Engineer: What surface of the target does this binder cover?

Analyst: It covers a stretch of beta strands, with neighboring loops and part of a helix, on an acyl-CoA thioesterase from Nitriliruptor sp. All structures and binding effects here are computed, and none has been tested experimentally.

Engineer: The target sequence is: MPTTLRVRFHELDPYGHVNHAVYLTYLEVARIDHLAARGIDLLELAGRTGAQLVVAGIEVDELAAAVAGDELTVTCTLQERRRASARFVQEIHREASVLVRARVRTAMIDPAGRAVALPEELVTAMEGPVAR

The starting minibinder, 84 residues long, is: MESVASELARLYKEQFGEEFDEEELLSMLRNPDKMSLSPYYDDGFAYLVVALEFPVGGGRKRYHFIFLRASREKAESLIESFNS

Predicted starting complex, target first:
């Protein structure tokens, strides 16, 4: 299920455009929503397992600019899953127009900062349908 | 002396393991139009944000962000080398 967001005035750079840091926040909200819709609360998971799902890297193509008042839809699709990481493809849309396309690699990190296997319940959620 | 890029690639591999292509990472770090390294220190360690900007034609830009965790000492050394 895509996430719907509205661009706020304070999210603009001095030239009236959404800066790339704000787009990263929109992408993050959509990933959280994607997993929540599939039954995973990332904070609850981290507290129970001691490991966190973090972003290792993001590639972002800015295709067009968003402005204040825009209503945006942010998609999230699992592209690839490995033992300790997963890559999502995400797009930010204004109606039918794609404004941003991103590839986001996430990894499961223990308290020492080292990659560990994705928990089975997280893998199931990433690859599964929207929970009811 | 090793470049900052080589050290960032080593830290990335140490943190995320062999599951990420180390050569692809090094390729991304070689020739960006712009590169920045920003530390955020906490409790004896640091989060490092590597931001890379590449032109892709037509006035568009591609951004790569790499998020690393390091000891405070390693981060300070990298920042010092980056700014020298």
């Amino acid at each position: 299920m895509p996430t719907t967001l509205r661009v706020r005035f304070h999210e603009l750079d001095p030239y009236g455009h959404v800066n790339h840091a704000v787009y990263l926040t929109y992408l993050e909200v959509a990933r959280i929503d994607h997993l929540a819709a599939r039954g995973i609360d990332l904070l609850e998971l981290a507290g129970r397992t001691g490991a966190q799902l973090v972003v290792a890297g993001i590639e972002v193509d800015e295709l067009a600019a968003a402005v204040a008042g825009d209503e945006l839809t942010v998609t999230c699709t699992l592209q690839e899953r490995r033992r300790a990481s997963a890559r999502f493809v995400q797009e930010i849309h204004r109606e039918a127009s794609v404004l941003v396309r991103a590839r986001v690699r996430t990894a499961m990190i223990d308290p020492a900062g080292r990659a560990v296997a994705l928990p089975e319940e997280l893998v199931t959620a990433m690859e599964g349908p929207v929970a009811r | 002396m090793e470049s900052v890029a080589s050290e960032l690639a080593r830290l990335y591999k140490e943190q995320f393991g062999e599951e990420f292509d180390e050569e692809e990472l090094l390729s991304m770090l070689r020739n960006p139009d712009k590169m920045s390294l920003s530390p955020y220190y906490d409790d004896g360690f640091a989060y490092l944000v590597v931001a890379l900007e590449f032109p892709v034609g037509g006035g568009r830009k591609r951004y790569h962000f790499i998020f690393l965790r390091a000891s405070r000492e390693k981060a300070e050394s990298l920042i010092e080398s980056f700014n020298s």

Each design is built on and compared with the incumbent, the best so far. What do the binder mutations I66A and R69V do?

Analyst: Both lie in the binder's third strand. Ile66 grazes target Ala56 and Gly57, and Arg69 hydrogen-bonds to the backbone of target Pro111. Predicted affinity is far lower. No reliable pose emerges, so contacts cannot explain the loss.

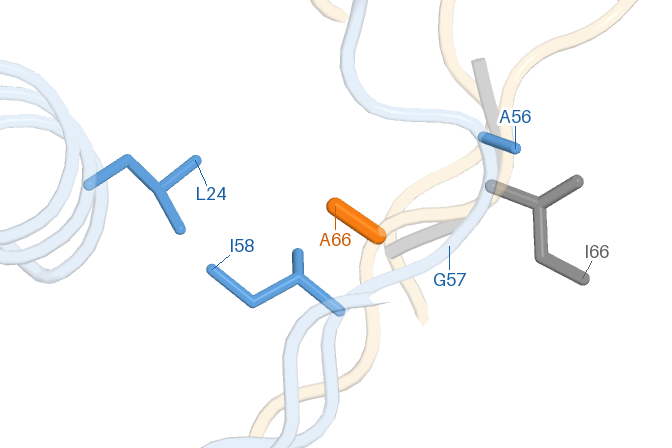
I66A near target Ala56 and Gly57, with the old side chain gray, the new one orange and target residues blue. Each close-up shows one of several predicted models, with close polar atoms joined by dashes; a bond that most other predictions lack is treated as absent in the text.

Engineer: What about F65K with R69V?

Analyst: In that same strand, Phe65 rests against target His20, Leu24 and Ile58 and pairs backbones with Ile58, while Arg69 reaches target Pro111. The design is predicted to diminish binding greatly. Its placement is uncertain, though burying lysine's charge in a largely nonpolar patch is plausibly costly.

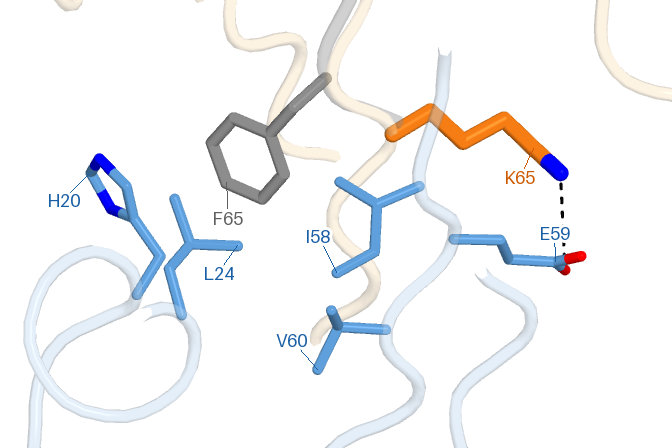
F65K beside target His20, Leu24 and Ile58.

Engineer: And K61P with Y63P?

Analyst: Earlier in the strand, Lys61 skims target residues Val60 to Glu62. Tyr63 contacts target His20 and Glu62 and pairs backbones with Val60. Predicted affinity is much lower, with no dependable pose. Proline lacks an amide hydrogen and restricts the backbone, so it probably disrupts strand pairing.

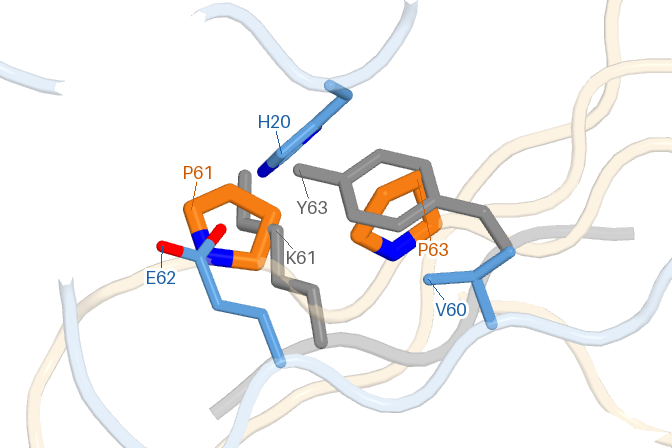
Y63P and K61P near target His20, Val60 and Glu62.

Engineer: How do Q15M and F67L fare?

Analyst: Gln15, in the binder's first helix, shares a backbone hydrogen bond with target Ala115. Third-strand Phe67 covers target Val55 and Ile58 and pairs backbones with Ala56. The pair is predicted to diminish binding. Met15 keeps its bond and adds target Ile109, but Leu67 only brushes the target, suggesting leucine is too small there.

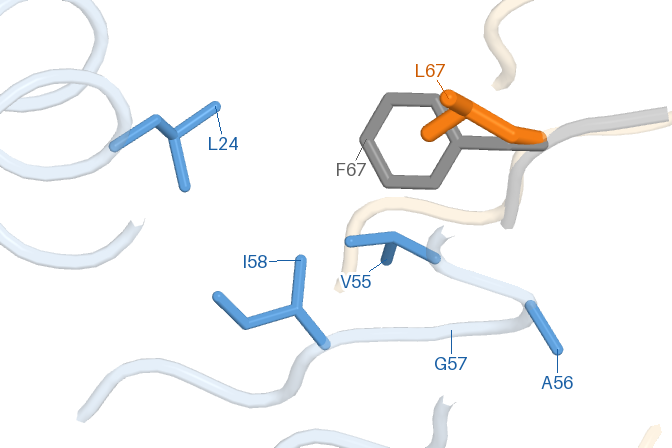
F67L beside target Val55, Ala56 and Ile58.

Engineer: What happens with E19L and K61E?

Analyst: Glu19, in a binder loop, hydrogen-bonds with target Arg82 and Ala84, while Lys61 lightly touches target Glu62. Predicted affinity is far lower. Leu19 rests on target Ser85, and Glu61 pairs backbones with target Glu62 but brings like charges together. Repulsion and lost loop bonds may both contribute.

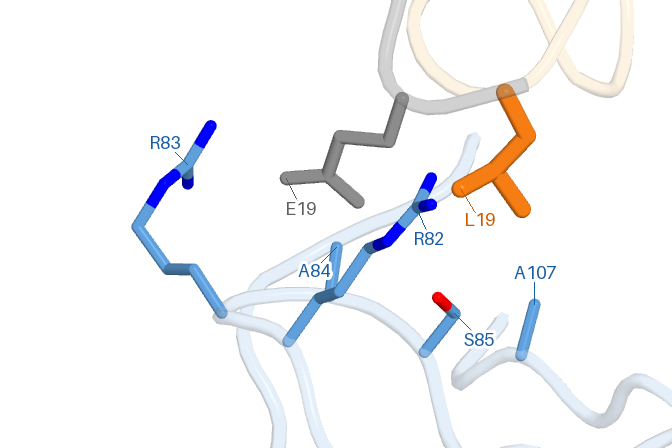
E19L near target Arg82, Ala84 and Ser85.

Engineer: And F16L with F65Y?

Analyst: Phe16, in the first helix, lies against target Ala56, Ala107 and Ile109, and Phe65 against target His20, Leu24 and Ile58. This design is predicted to boost binding and becomes the incumbent. Tyr65 hydrogen-bonds to target His20 while retaining the Leu24 contact and strand pairing. That bond may outweigh Leu16's looser fit and binder Arg62's lost salt bridge to target Glu59, though neither mutation appears alone.

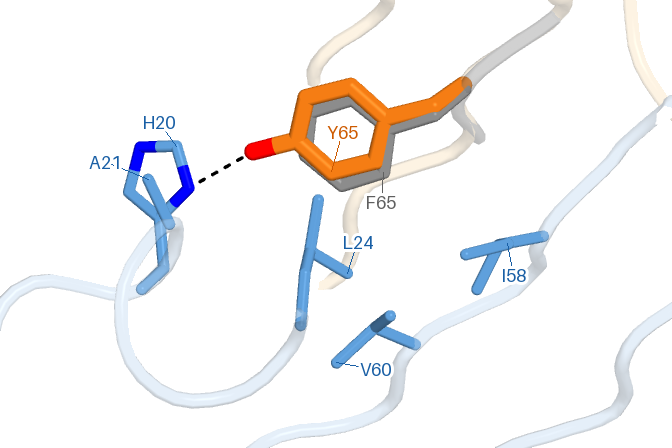
F65Y beside target His20, Leu24 and Ile58.

Engineer: What do M28H and F45Y do?

Analyst: Met28, in the binder's second helix, lies across target Gly57 and Glu59, and second-strand Phe45 grazes target Pro111. Predicted affinity is lower. His28 hydrogen-bonds to target Glu59, while Tyr45 stays peripheral. The new bond probably fails to replace methionine's flexible packing.

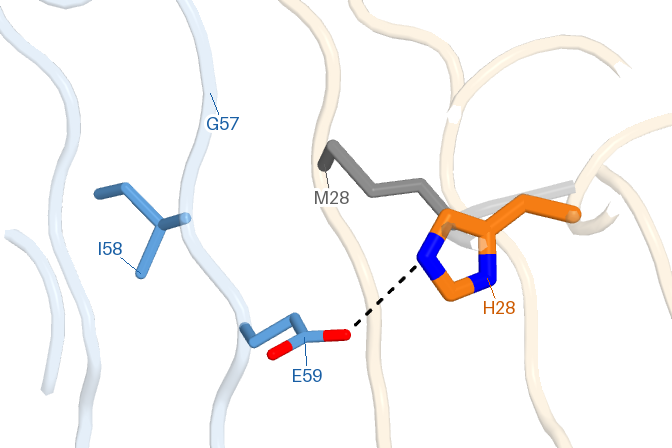
M28H near target Gly57 and Glu59.

Engineer: How about E14L and E24K?

Analyst: First-helix Glu14 skims target Arg114, and second-helix Glu24 forms salt bridges with target Arg87 and Arg105. Together the mutations are predicted to diminish binding. Leu14 gains contacts with target Gly113, Arg114 and Ala115, but binder Gln15 loses its backbone bond and Lys24 loses the bridges. A positive charge likely suits those arginines poorly.

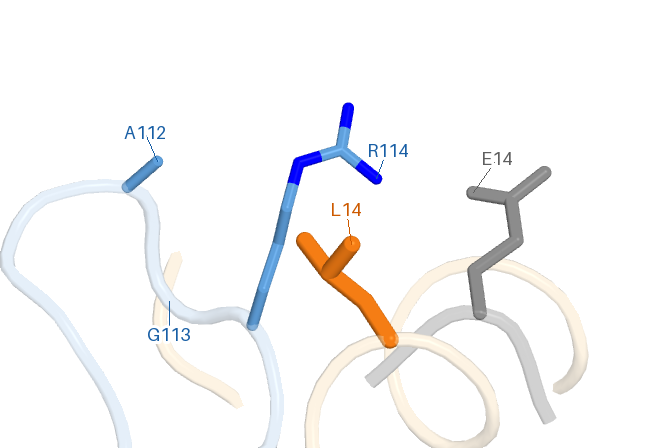
E14L beside target Gly113 and Arg114.

Engineer: And M28I with R62L?

Analyst: Met28 covers target Gly57 and Glu59, and third-strand Arg62 forms a salt bridge with target Asp61. Predicted affinity is lower. Ile28 makes no lasting contact, while Leu62 lies against target Glu59 and Asp61. Binder Arg60 takes over the bridge, apparently without offsetting lost packing and a nonpolar group beside acids.

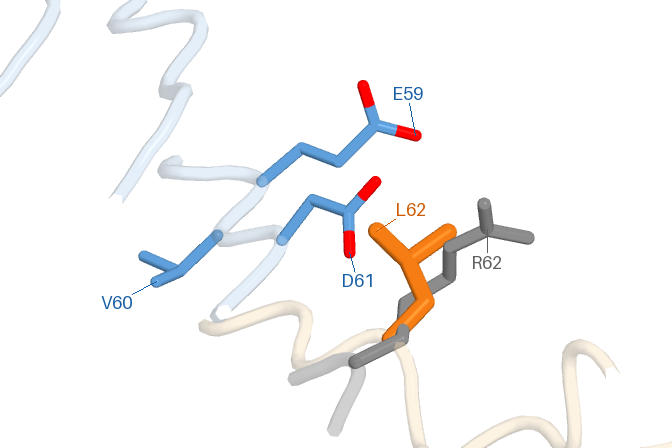
R62L near target Glu59 and Asp61.

Engineer: What comes of E14D and K61R?

Analyst: Glu14 brushes target Arg114, and the incumbent's Lys61 leans on target Glu62 and pairs backbones with it. Predicted affinity is essentially unchanged, so the incumbent stays. Both replacements preserve charge and contacts, which probably explains the tie.

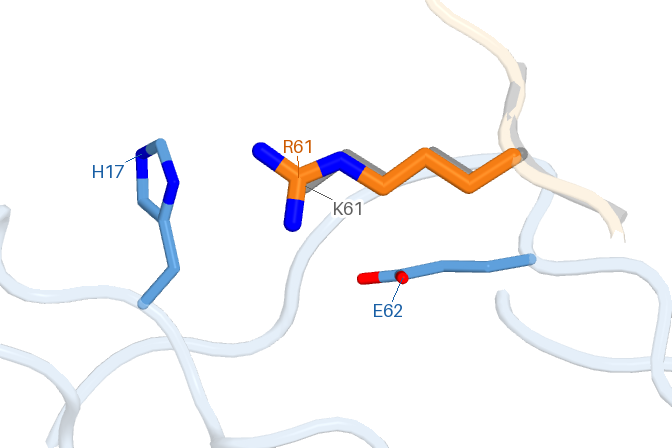
K61R near target His17 and Glu62.

Engineer: What about A9V with Q15M?

Analyst: Ala9, in the first helix, has no stable target contact, and Gln15 has its backbone bond to target Ala115. Predicted affinity is higher, and both mutations carry forward. Val9 still makes no lasting contact. Met15 keeps the bond and nestles against target Ala56 and Ile109, while binder Phe67 also gains Ala56. Added nonpolar packing is the likely benefit, which points toward F67L in the earlier design containing Q15M.

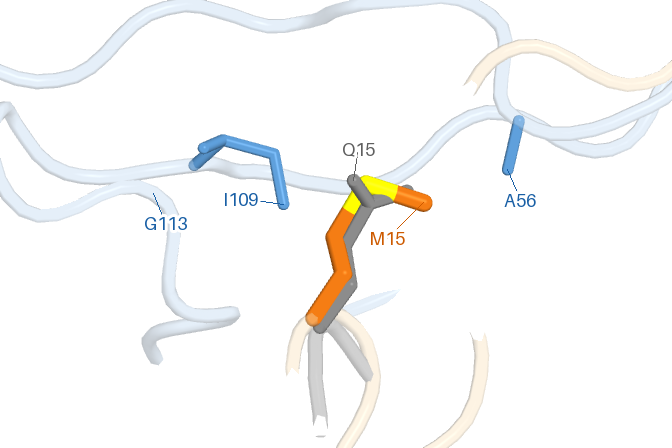
Q15M beside target Ala56 and Ile109.

Engineer: How do E19Y and I66W fare?

Analyst: Glu19 now fits against target Arg82, Ala84 and Ser85, hydrogen-bonding to the serine, while Ile66 grazes target Ala56. The design is predicted to diminish binding sharply. Tyr19 disengages and Trp66 gains nothing. Binder Met15 loses its backbone bond and binder Glu24 its salt bridges, suggesting that the added bulk shifts the helices.

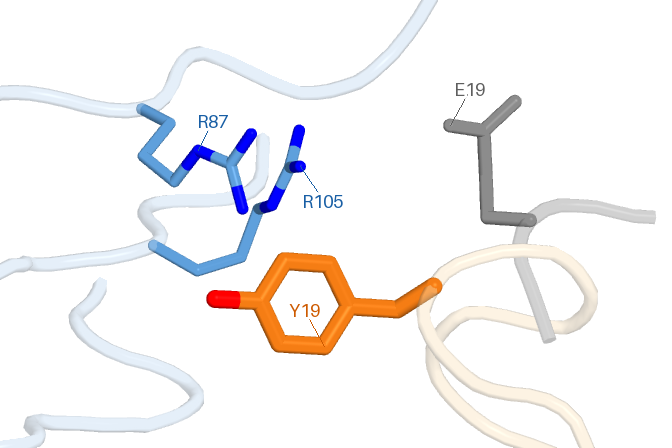
E19Y near target Arg87 and Arg105, with the old binder laid onto the new pose.

Engineer: And E19V with K61A?

Analyst: Glu19 holds that same patch around target Ser85, and Lys61 adjoins target Glu62. Predicted affinity is lower. Ala61 preserves lysine's contacts, and Val19 touches target Ser85, Arg105 and Ala107, bonding to the serine through its backbone. Binder Met15 loses target Ile109, however. Glutamate may position this region better, though the contacts are inconclusive.

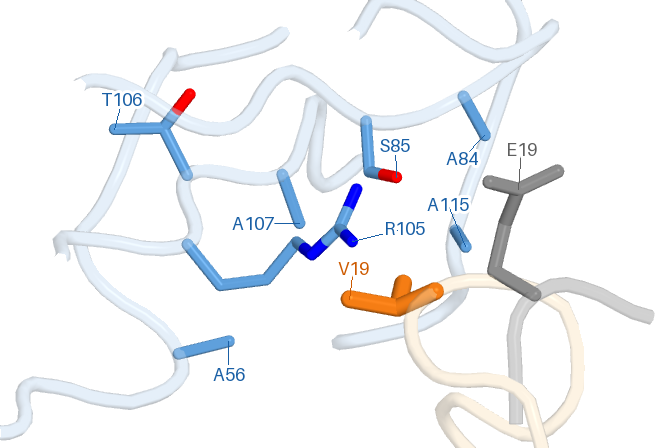
E19V near target Ser85, Arg105 and Ala107.

Engineer: What do K61R and I66F do?

Analyst: Lys61 pairs with target Glu62, and Ile66 skims target Ala56. Predicted affinity is about level, leaving the incumbent in place. Both new residues touch only lightly. Binder Glu24 loses its bridges while binder Tyr12 gains a hydrogen bond to target Ala56, so losses and gains may cancel.

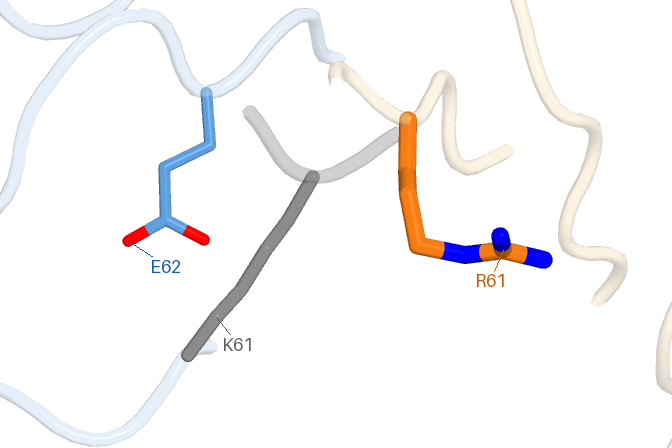
K61R beside target Glu62.

Engineer: How about E24Y and S81L?

Analyst: Glu24 bridges to target Arg87 and Arg105, while Ser81, in the binder's third helix, has no persistent target contact. The pair is predicted to boost binding and gives a new incumbent. Tyr24 lies against target Arg105, which gains a salt bridge from binder Asp21, and binder Tyr12 bonds to target Ala56. Leu81 remains unengaged. Aromatic packing on arginine, with charge pairing supplied nearby, plausibly helps, although an indirect effect of Leu81 is possible.

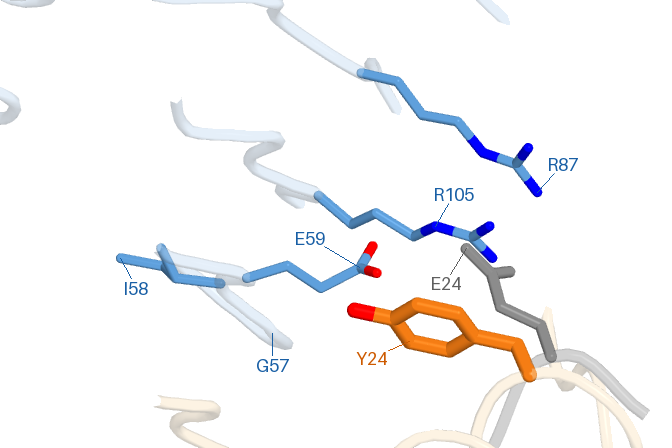
E24Y near target Arg87 and Arg105.

Engineer: And M28F with R60S?

Analyst: Met28 spans target Gly57 and Glu59, and Arg60, in a binder loop, rests on target Leu63. Predicted affinity is far lower. Phe28 retains only Glu59, and Ser60 hardly reaches the target. Binder Asp21 and Tyr24 both lose target Arg105, so the rigid ring may displace the second helix.

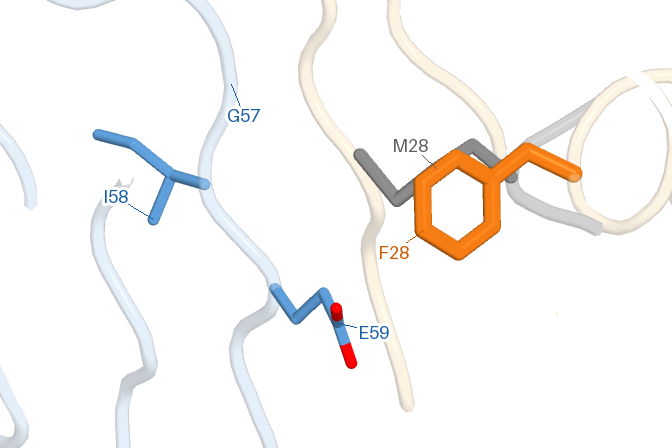
M28F beside target Gly57 and Glu59.

Engineer: Which design is best overall?

Analyst: The incumbent carrying A9V, Q15M, F16L, E24Y, F65Y and S81L has far higher predicted affinity than the start, and a confidently modeled interface. Its sequence is: MESVASELVRLYKEMLGEEFDEEYLLSMLRNPDKMSLSPYYDDGFAYLVVALEFPVGGGRKRYHYIFLRASREKAESLIELFNS

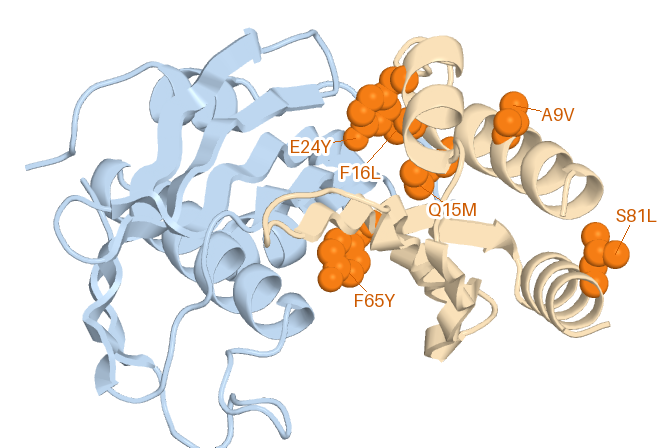
The final complex, with the target pale blue, the binder pale orange and side chains that differ from the start as orange spheres.

Engineer: So what does this target want from a binder?

Analyst: The predictions favor a strand whose positions 61, 63, 65 and 67 pair backbones with target Glu62, Val60, Ile58 and Ala56. Aromatic side chains cover the adjoining surface: binder Tyr63 meets target His20, binder Tyr65 hydrogen-bonds to that histidine amid nonpolar packing, and binder Phe67 covers target Val55 and Ile58. Binder Arg62 complements target Asp61.

Around the strand, they favor flexible methionines at binder positions 15 and 28, glutamate at 19 for hydrogen bonds to target Ala84 and Ser85, and binder Tyr24 with Asp21 against target Arg105. Binder position 61 tolerates lysine or arginine.

They disfavor proline in the pairing strand, lysine at binder position 65, a smaller side chain at 67, rings or branching at 28, hydrophobic replacements at 19, and like charges facing target Glu62 or Arg105. Because the mutations come in pairs, each of these preferences remains an inference.